Side-chain replacements in a minibinder for a Leptospira AlpA-family regulator

The surface covered by the binder had two parts: a helical stretch near the target's N-terminus, where aliphatic side chains lay among serines and lysines, and a strand region where aromatic residues alternated with charged ones. It belonged to an AlpA-family transcriptional regulator from Leptospira, of which the sequence below may be a single domain. The binder was a helical protein of 85 residues.

Target sequence: MNALATKTSKIKLSSHIRKLFYSPKEFGRILGKSEKTILRWDERGDFPFPRYDFGERSSGWLISDVEKWLNSRASKKDKT

Starting binder: SEQYEKTRALQAEIKRYFREGRDLSEIGEPVEKLKELAPSLTDRDILYILYMLLQGAKEEGISPELFRRYEADIDRRYEELEARQ

Predicted complex (target, then binder):
């Protein structure tokens, strides 16, 4: 058996991949609202982008969607 | 919302593929549909979503052997993307 020394660092997916989603708590922090308020607004259809649910404790919105939406609001000086 | 239900159905389909032990190459159709619903997703974003769905499937009871196989496959695909720049 030929064991080659692994000099190449193994990139762990969980430690390298950039965060992709804001949680309800994080999105609420951005808007200065509680996570309950954010979830209620989402249920009403107030956001023009979908929520993703991966599991019981894993849901959120794409950071790119939120940032695009916020930039649009900043341009118009809208308040939700 | 209708968009939320569609994304949820696609996510469930992908997790079912994990439970069945199917090769990652076989999930191309649900991945393409997800990209249609969220066109800002990059290939890197897709790999992250697959990793998150794999974690959810682990919570739902897929074997540690299947989890390790999928984790390695996703990690390899991520390395290939990074090599392309």
């Amino acid at each position: 058996m030929n064991a080659l020394a692994t000099k190449t660092s193994k990139i762990k997916l969980s430690s390298h991949i950039r965060k992709l989603f804001y949680s309800p708590k994080e999105f609420g922090r951005i808007l200065g609202k509680s996570e309950k308020t954010i979830l209620r607004w989402d249920e009403r259809g107030d956001f023009p982008f979908p929520r993703y649910d991966f599991g019981e404790r894993s849901s959120g919105w794409l950071i790119s969607d939120v940032e695009k939406w916020l930039n649009s609001r900043a341009s118009k000086k809208d308040k939700t | 919302s209708e968009q939320y239900e569609k994304t949820r159905a696609l996510q469930a389909e992908i997790k079912r593929y994990f439970r069945e032990g199917r090769d990652l190459s076989e999930i191309g159709e649900p991945v393409e549909k997800l990209k249609e619903l969220a066109p800002s997703l990059t290939d890197r974003d897709i790999l992250y979503i697959l990793y998150m769905l794999l974690q959810g499937a682990k919570e739902e009871g897929i074997s540690p052997e299947l989890f390790r196989r999928y984790e390695a496959d996703i990690d390899r695909r991520y390395e290939e993307l990074e090599a392309r720049q």

At the start, binder helix 1 ran along target Pro50 to Phe54. Helix 3 covered target Leu13, Ile17, Leu20, Phe21 and Phe54, helix 4 met target Leu13 and His16, and a loop reached target Leu62. Residues below belong to the binder unless marked as the target's. Each mutant was made from the running best, initially the starting design, and compared with it. All structures and effects on binding were computed rather than measured, and may be mistaken.

1. Glu59Gly + Asp75Phe replaced a helix 3 glutamate that grazed target Glu56 and a helix 4 aspartate hydrogen-bonded to the backbone of target Leu13. Computed binding stayed about level, and the starting design was kept. Gly59 had no lasting contact, while Phe75 lay against target Thr6, Ser9, Lys10 and Leu13. The added packing may have been offset by lost hydrogen bonds, including one from Lys15 to the backbone of target Phe54.

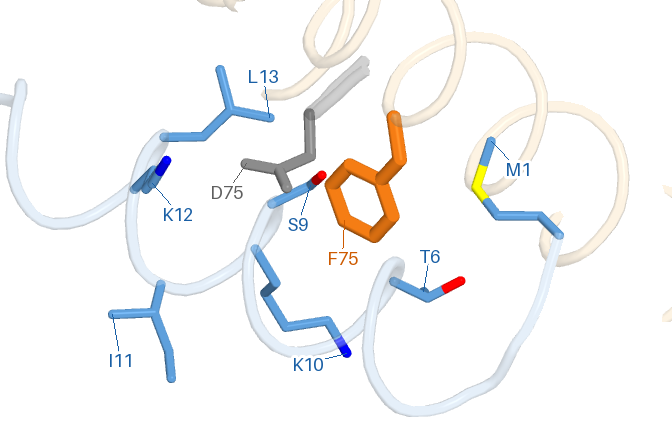
Asp75Phe is shown with the old side chain in gray, the new one in orange and target residues, including Thr6, Ser9, Lys10 and Leu13, in blue. Each close-up shows one of several predicted models, with close polar atoms joined by dashes; the discussion ignores those that don't recur across predictions.

2. Asp45Glu + Tyr51Phe altered helix 3, where Asp45 rested on target Leu20 and Tyr51 on target Leu13 and Ser14. The mutant performed much like the running best in silico and was set aside. Glu45 reached target Leu62 and hydrogen-bonded to target Ser64, and Phe51 added target Ile17 to the tyrosine's partners. The hydroxyl appeared dispensable, at least in this pairing.

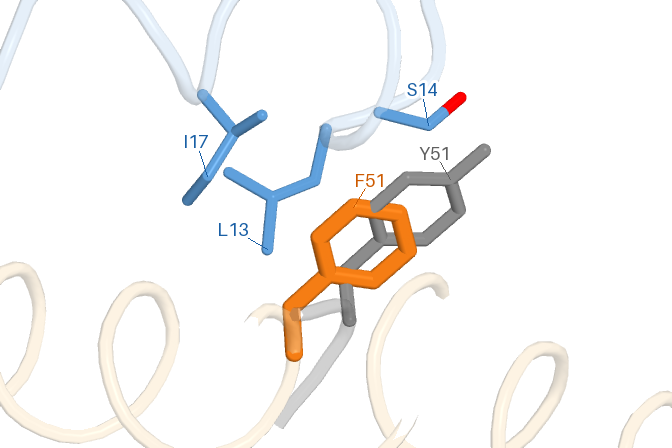
Tyr51Phe is shown beside target Leu13, Ser14 and Ile17.

3. Arg84Gln removed a charge near the end of helix 4, at a position with no stable target contact. Computed binding hardly moved, and the replacement was not kept. The glutamine also stayed clear of the target, which probably explained the indifference.

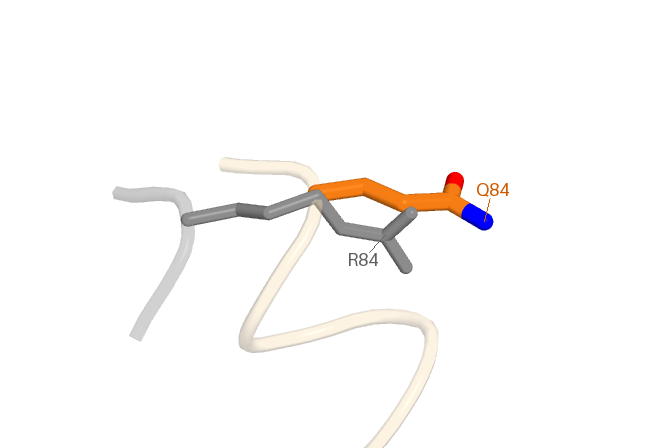
Arg84Gln is shown with no target residue near enough to be drawn.

4. Glu59Asp shortened the acidic side chain that brushed target Glu56. The mutant was expected to bind about as well as the running best, which remained in place. Asp59 found no regular partner, and Arg8 came near the like charge of target Arg51. The original glancing contact seemed to be worth little.

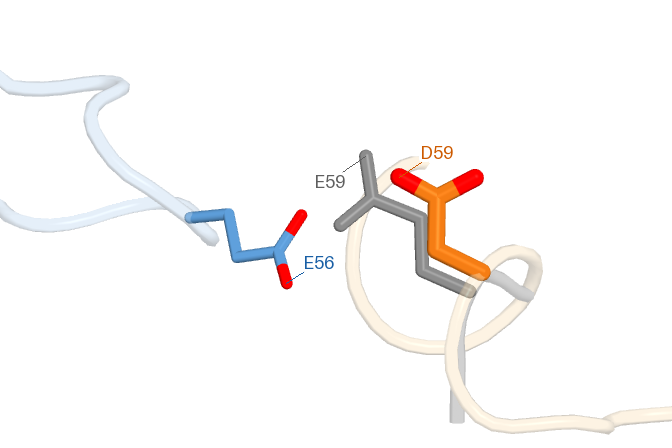
Glu59Asp is shown with target Glu56.

5. Gln3His + Glu79His changed a helix 1 residue lying on target Pro50 and a helix 4 residue just within reach of target Lys10. The result in silico was a near tie, and neither replacement was retained. Neither histidine held a contact, but Tyr4 now lay against target Pro50, perhaps compensating for the glutamine.

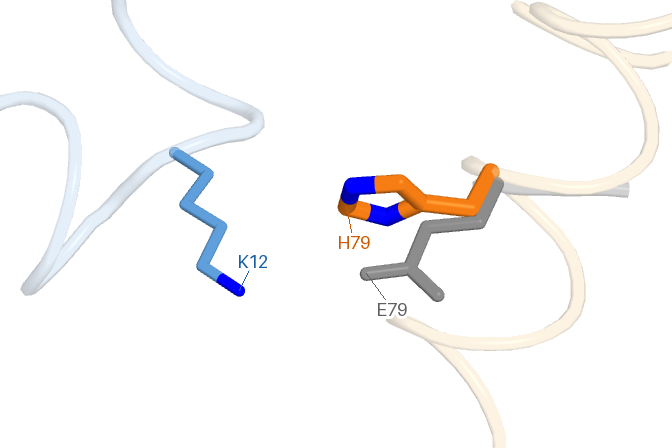
Glu79His is shown near target Lys12, with the old binder superimposed on the new pose.

6. Gln11Met replaced a helix 1 amide that only skimmed target Tyr52, Asp53 and Phe54. Computed binding went up sharply, and this mutant became the running best. Met11 settled against target Tyr52 and Asp53. As the sole replacement it accounted for the gain, probably because a flexible, nonpolar thioether suited the surface around the tyrosine ring better than an amide that was costly to take out of water.

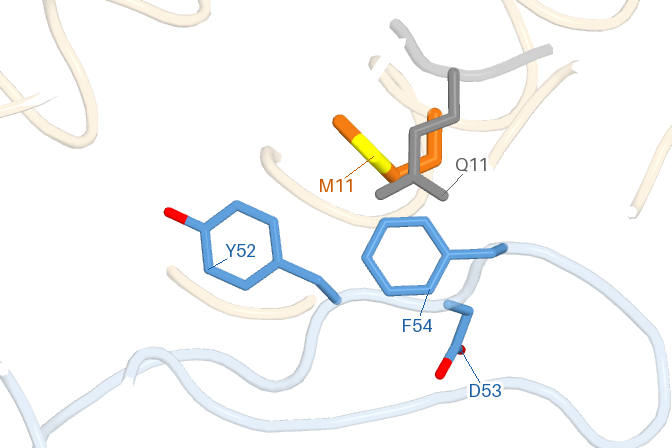
Gln11Met is shown with target Tyr52, Asp53 and Phe54.

7. Arg8Leu + Ala38Arg involved two marginal contacts, those of helix 1 Arg8 with target Asp53 and of loop residue Ala38 with target Tyr52 and Leu62. The mutant was expected to be a far weaker binder and was discarded. It could not be placed reliably on the target, so there were no contacts to explain the loss or assign it to either replacement.

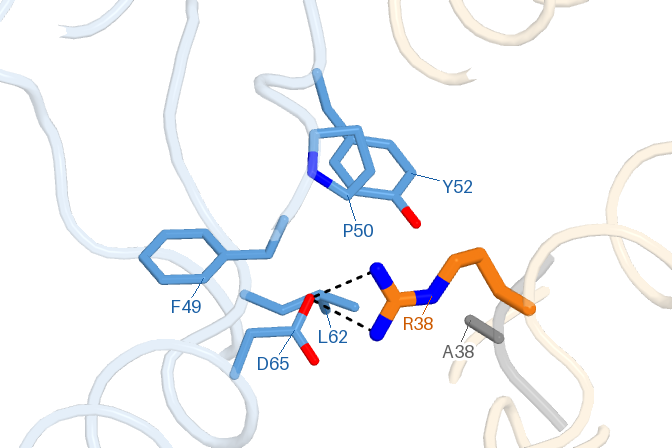
Ala38Arg is shown with target Phe49, Pro50, Tyr52, Leu62 and Asp65.

8. Tyr4Arg + Asp75Ile replaced a helix 1 tyrosine hydrogen-bonded to target Arg51 and Asp53, and an aspartate that by then rested on target Lys12. The pair outperformed the running best in silico and was carried forward. Arg4 formed a salt bridge with target Asp42 and a hydrogen bond to its backbone, while Ile75 lay against target Thr6 and Lys10. Elsewhere, Asp45 gained a hydrogen bond to target His16 and Met52 reached target Ile17. The charge pair, the nonpolar packing or both could have helped.

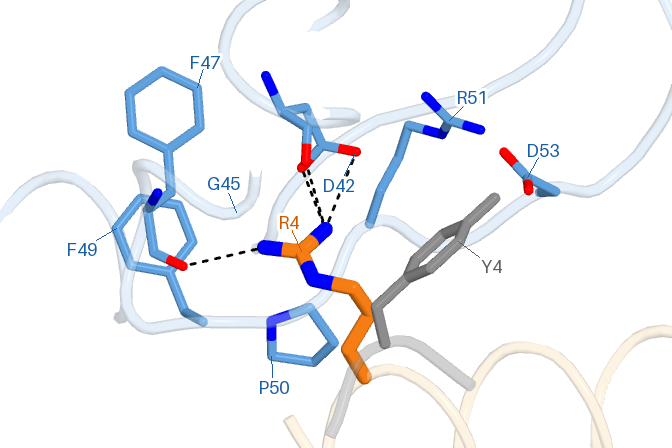
Tyr4Arg is shown among target residues including Asp42, Phe47, Arg51 and Asp53.

9. Ala38Arg + Gln55Glu changed the loop alanine at the edge of target Tyr52 and Leu62, along with a helix 3 glutamine that had no lasting contact. Computed binding went down, and the pair was dropped. Arg38 made a salt bridge with target Asp65 and Glu55 remained free, but Leu41, Ile75 and Tyr78 lost contact with target Leu20, Thr6 and Ser9, respectively. The new ion pair apparently did not repay the lost packing.

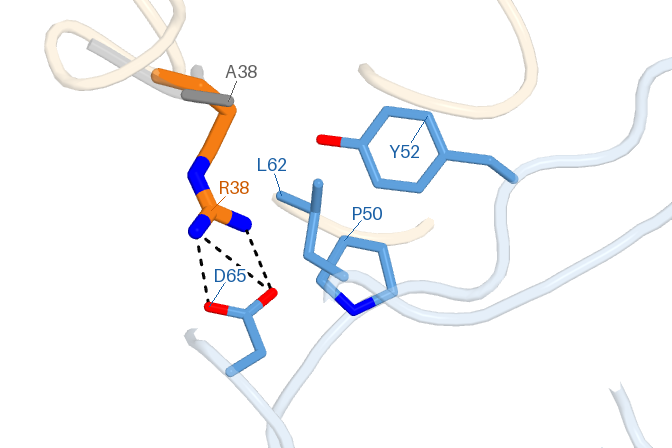
Ala38Arg is shown with target Pro50, Tyr52, Leu62 and Asp65.

10. Leu47Ile + Glu59Asp made two conservative changes in helix 3, where Leu47 grazed target Leu13 and Glu59 now hydrogen-bonded to the backbone of target Glu56. Computed binding was essentially unchanged, and the running best stood. Ile47 remained just as peripheral and Asp59 lost the hydrogen bond, which suggested that this bond contributed little.

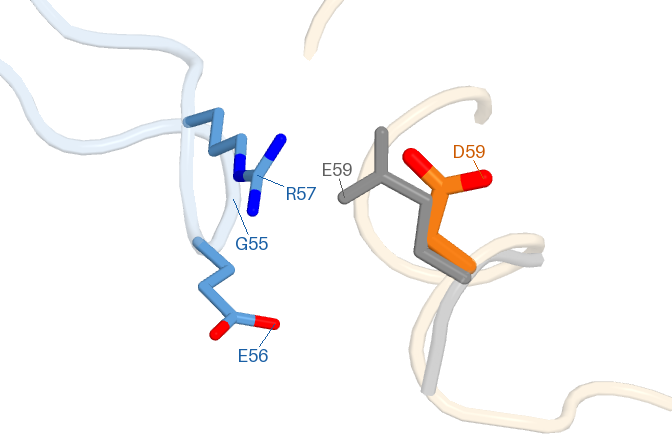
Glu59Asp is shown beside target Gly55, Glu56 and Arg57.

11. Ala38Val + Leu41Gly reshaped the loop, in which Ala38 lightly met target Tyr52 and Leu62 and Leu41 sat against target Leu20. The mutant underperformed in silico and was not kept. Val38 made fuller contact with target Leu62, but Gly41 had no partner and Ile75 left target Thr6. Losing the leucine plausibly uncovered nonpolar surface and loosened the loop, although a cost from the valine could not be excluded.

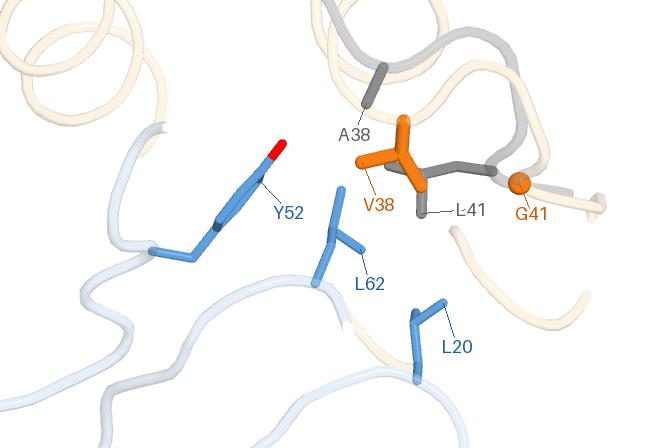
Ala38Val + Leu41Gly is shown with target Leu20, Tyr52 and Leu62.

12. Lys15Arg + Glu59Ala replaced two residues hydrogen-bonded to the target backbone, helix 1 Lys15 at target Phe54 and Glu59 at target Glu56. Expected to be a stronger binder, this mutant became the running best. Arg15 bonded to the backbone of target Asp53 and lay across target Phe54 and Gly55. Ala59 touched target Glu56, and Leu41 shifted from target Leu20 to target Leu62. The flat guanidinium group, able both to pack and to donate hydrogen bonds, offered a likely reason, though its share was not isolated.

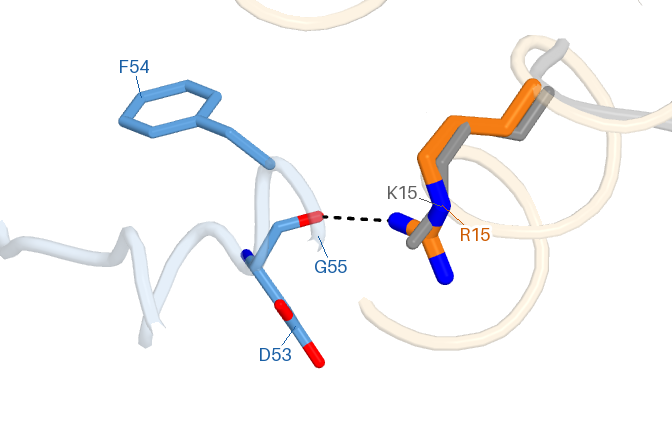
Lys15Arg is shown with target Asp53, Phe54 and Gly55.

13. Met11Gln + Glu79Arg exchanged the methionine on target Tyr52 and Asp53, and reversed the charge of a glutamate that now touched target Met1 and hydrogen-bonded to target Ser9. Computed binding went down steeply, and both replacements were rejected. Gln11 bonded to the backbone of target Asp53, Arg79 had no stable contact, and Arg15 no longer covered target Phe54 and Gly55. Poorer packing along the strand was a likely cause, with a possible further cost at helix 4.

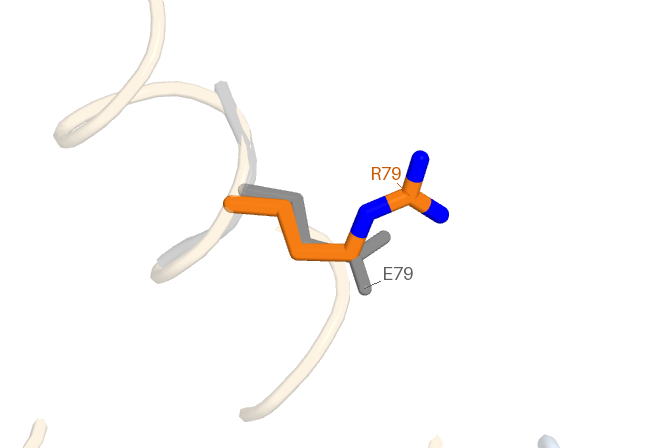
Glu79Arg is shown with the old binder superimposed on the new pose and no target residue close enough to be drawn.

14. Ala38Arg + Leu53Phe enlarged the alanine bordering target Tyr52 and a helix 3 leucine seated on target Phe54. This mutant underperformed the running best in silico and was set aside. Arg38 hydrogen-bonded to target Tyr52 and paired with target Asp65, while Phe53 stayed on target Phe54. Helix 1 gained salt bridges, but Gln3 left target Pro50 and Met11 left target Asp53. The added bulk may have disturbed the seating of that helix.

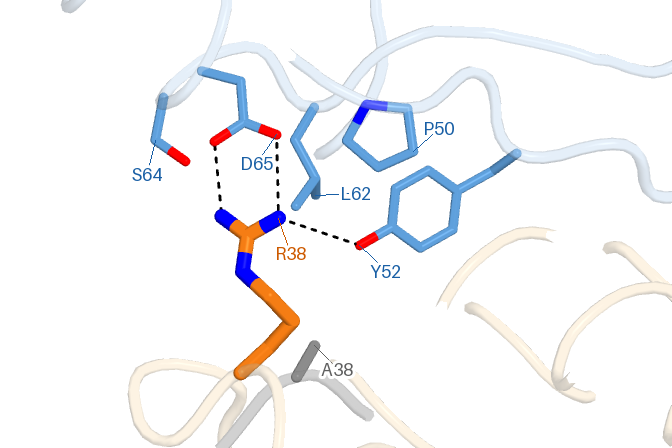
Ala38Arg is shown with target Pro50, Tyr52, Leu62, Ser64 and Asp65.

15. Met11Gln + Tyr70Val changed the methionine lying on target Tyr52 and Asp53 and a helix 4 tyrosine without a regular target partner. The result was expected to be a much weaker binder and was not retained. Val70 made no lasting contact, whereas Gln11 kept both of the methionine's partners and bonded to the backbone of target Asp53. Arg4 and Arg8 approached the like charge of target Arg51. Repulsion may have contributed, as may placing a polar group where a nonpolar one had been.

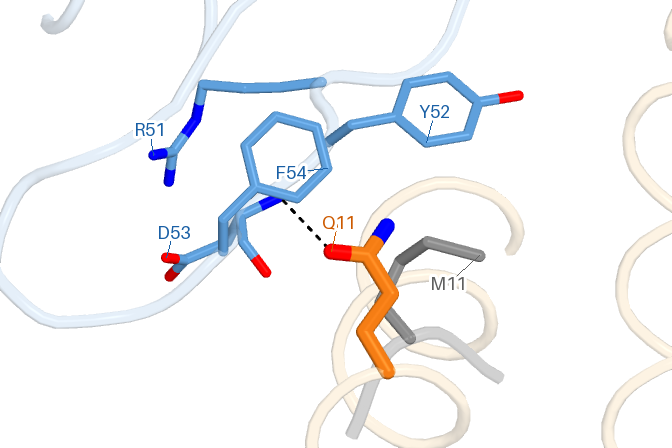
Met11Gln is shown with target Arg51, Tyr52, Asp53 and Phe54.

16. Met11Gln alone restored the starting residue at the position covering target Tyr52 and Asp53. Computed binding went down by a wide margin, so methionine stayed. Gln11 touched target Tyr52 and hydrogen-bonded to the backbone of target Arg51 and Asp53, while Arg15 lost its packing against target Phe54 and Gly55. The reversal confirmed the preference seen in mutant 6 and suggested that methionine also helped to seat the neighbouring arginine.

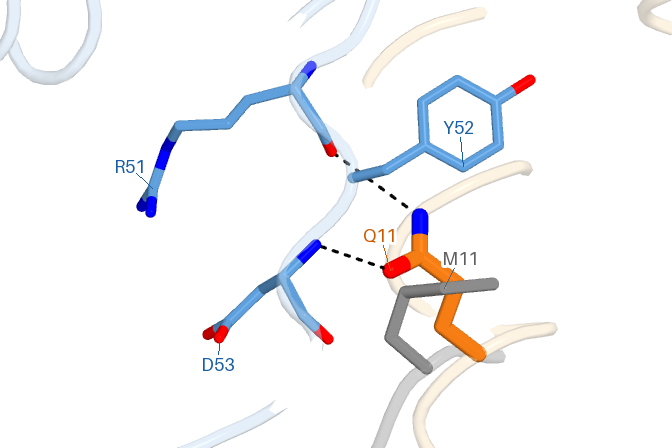
Met11Gln is shown beside target Arg51, Tyr52 and Asp53.

17. Leu53Phe alone put an aromatic ring in place of the leucine against target Phe54. It underperformed severely in silico, and leucine was kept. Phe53 still met target Phe54, but Gln3 lost target Pro50 and Arg4 lost its salt bridge and hydrogen bond to target Asp42. New salt bridges from Arg8 to target Glu43 and from Arg15 to target Asp53 did not compensate. The ring was probably too bulky to fit without shifting other parts of the interface.

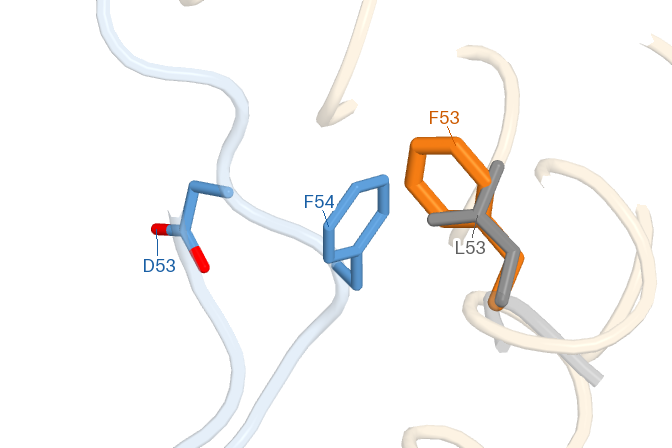
Leu53Phe is shown with target Asp53 and Phe54.

18. Arg15Lys + Ala38Arg replaced the arginine spanning target Asp53 to Gly55 and the alanine at the rim of target Tyr52. The mutant was expected to be a weaker binder and was dropped. Lys15 only brushed target Phe54 and Gly55, and Arg38 again paired with target Asp65. The loss fitted a preference for arginine at position 15, but every mutant carrying Arg38 had also fallen short, so either replacement could have been responsible.

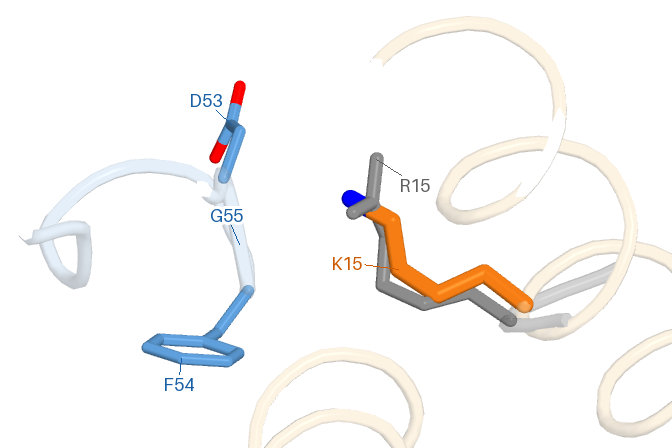
Arg15Lys is shown with target Asp53, Phe54 and Gly55.

19. Met11Gln + Leu53Phe changed both the methionine on target Tyr52 and Asp53 and the leucine on target Phe54. Computed binding went down, leaving the running best in place. Gln11 touched target Tyr52 and bonded to the strand backbone, and Phe53 remained on target Phe54. Gln3, Thr7 and Arg15 all lost packing, which again suggested a less well seated helix 1. The decline was milder than for either replacement alone, and the contacts did not explain why.

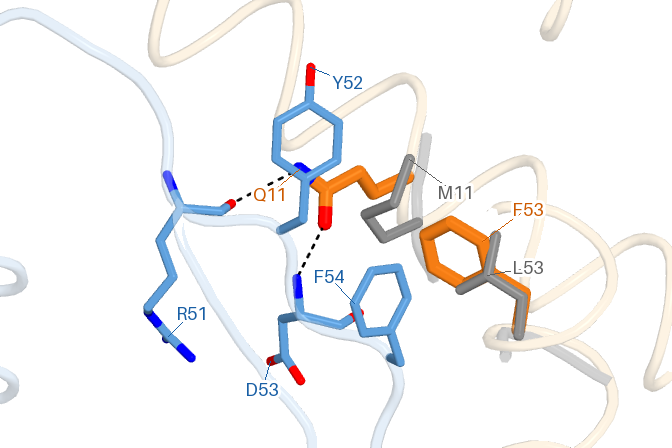
Met11Gln + Leu53Phe is shown with target Arg51, Tyr52, Asp53 and Phe54.

The best design overall was mutant 12, which had accumulated Tyr4Arg + Gln11Met + Lys15Arg + Glu59Ala + Asp75Ile. It far outperformed the starting design in silico, and its interface was predicted with confidence.

Final binder: SEQREKTRALMAEIRRYFREGRDLSEIGEPVEKLKELAPSLTDRDILYILYMLLQGAKAEGISPELFRRYEADIIRRYEELEARQ

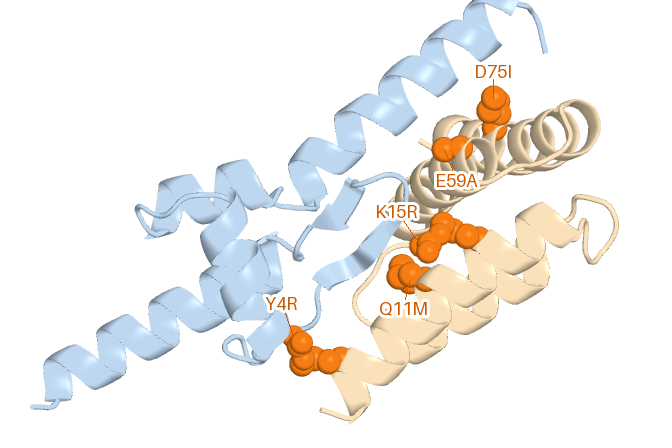
The whole final complex is shown with the target in pale blue, the binder in pale orange and the side chains that differ from the start as orange spheres.

The predictions favored a binder whose first helix fitted closely along the target's strand. The clearest preferences, each isolated by a single replacement, were for nonpolar methionine over glutamine at position 11, against target Tyr52 and Asp53, and for leucine over the larger phenylalanine at position 53, against target Phe54. Paired replacements supported arginine at position 4 for target Asp42, arginine at 15 for target Asp53 to Gly55, a small alanine at 59 and an aliphatic isoleucine at 75. Tyr48, Ile49, Tyr51, Met52 and Tyr78 covered the target's nonpolar patch from Leu13 to Phe21, although most of these were never varied.

The predictions went against glutamine at position 11 and phenylalanine at 53 and, less certainly, against arginine at 38 and glycine in place of the loop leucine at 41. Extra hydrogen bonds and salt bridges repeatedly failed to raise computed binding when existing packing was lost alongside them.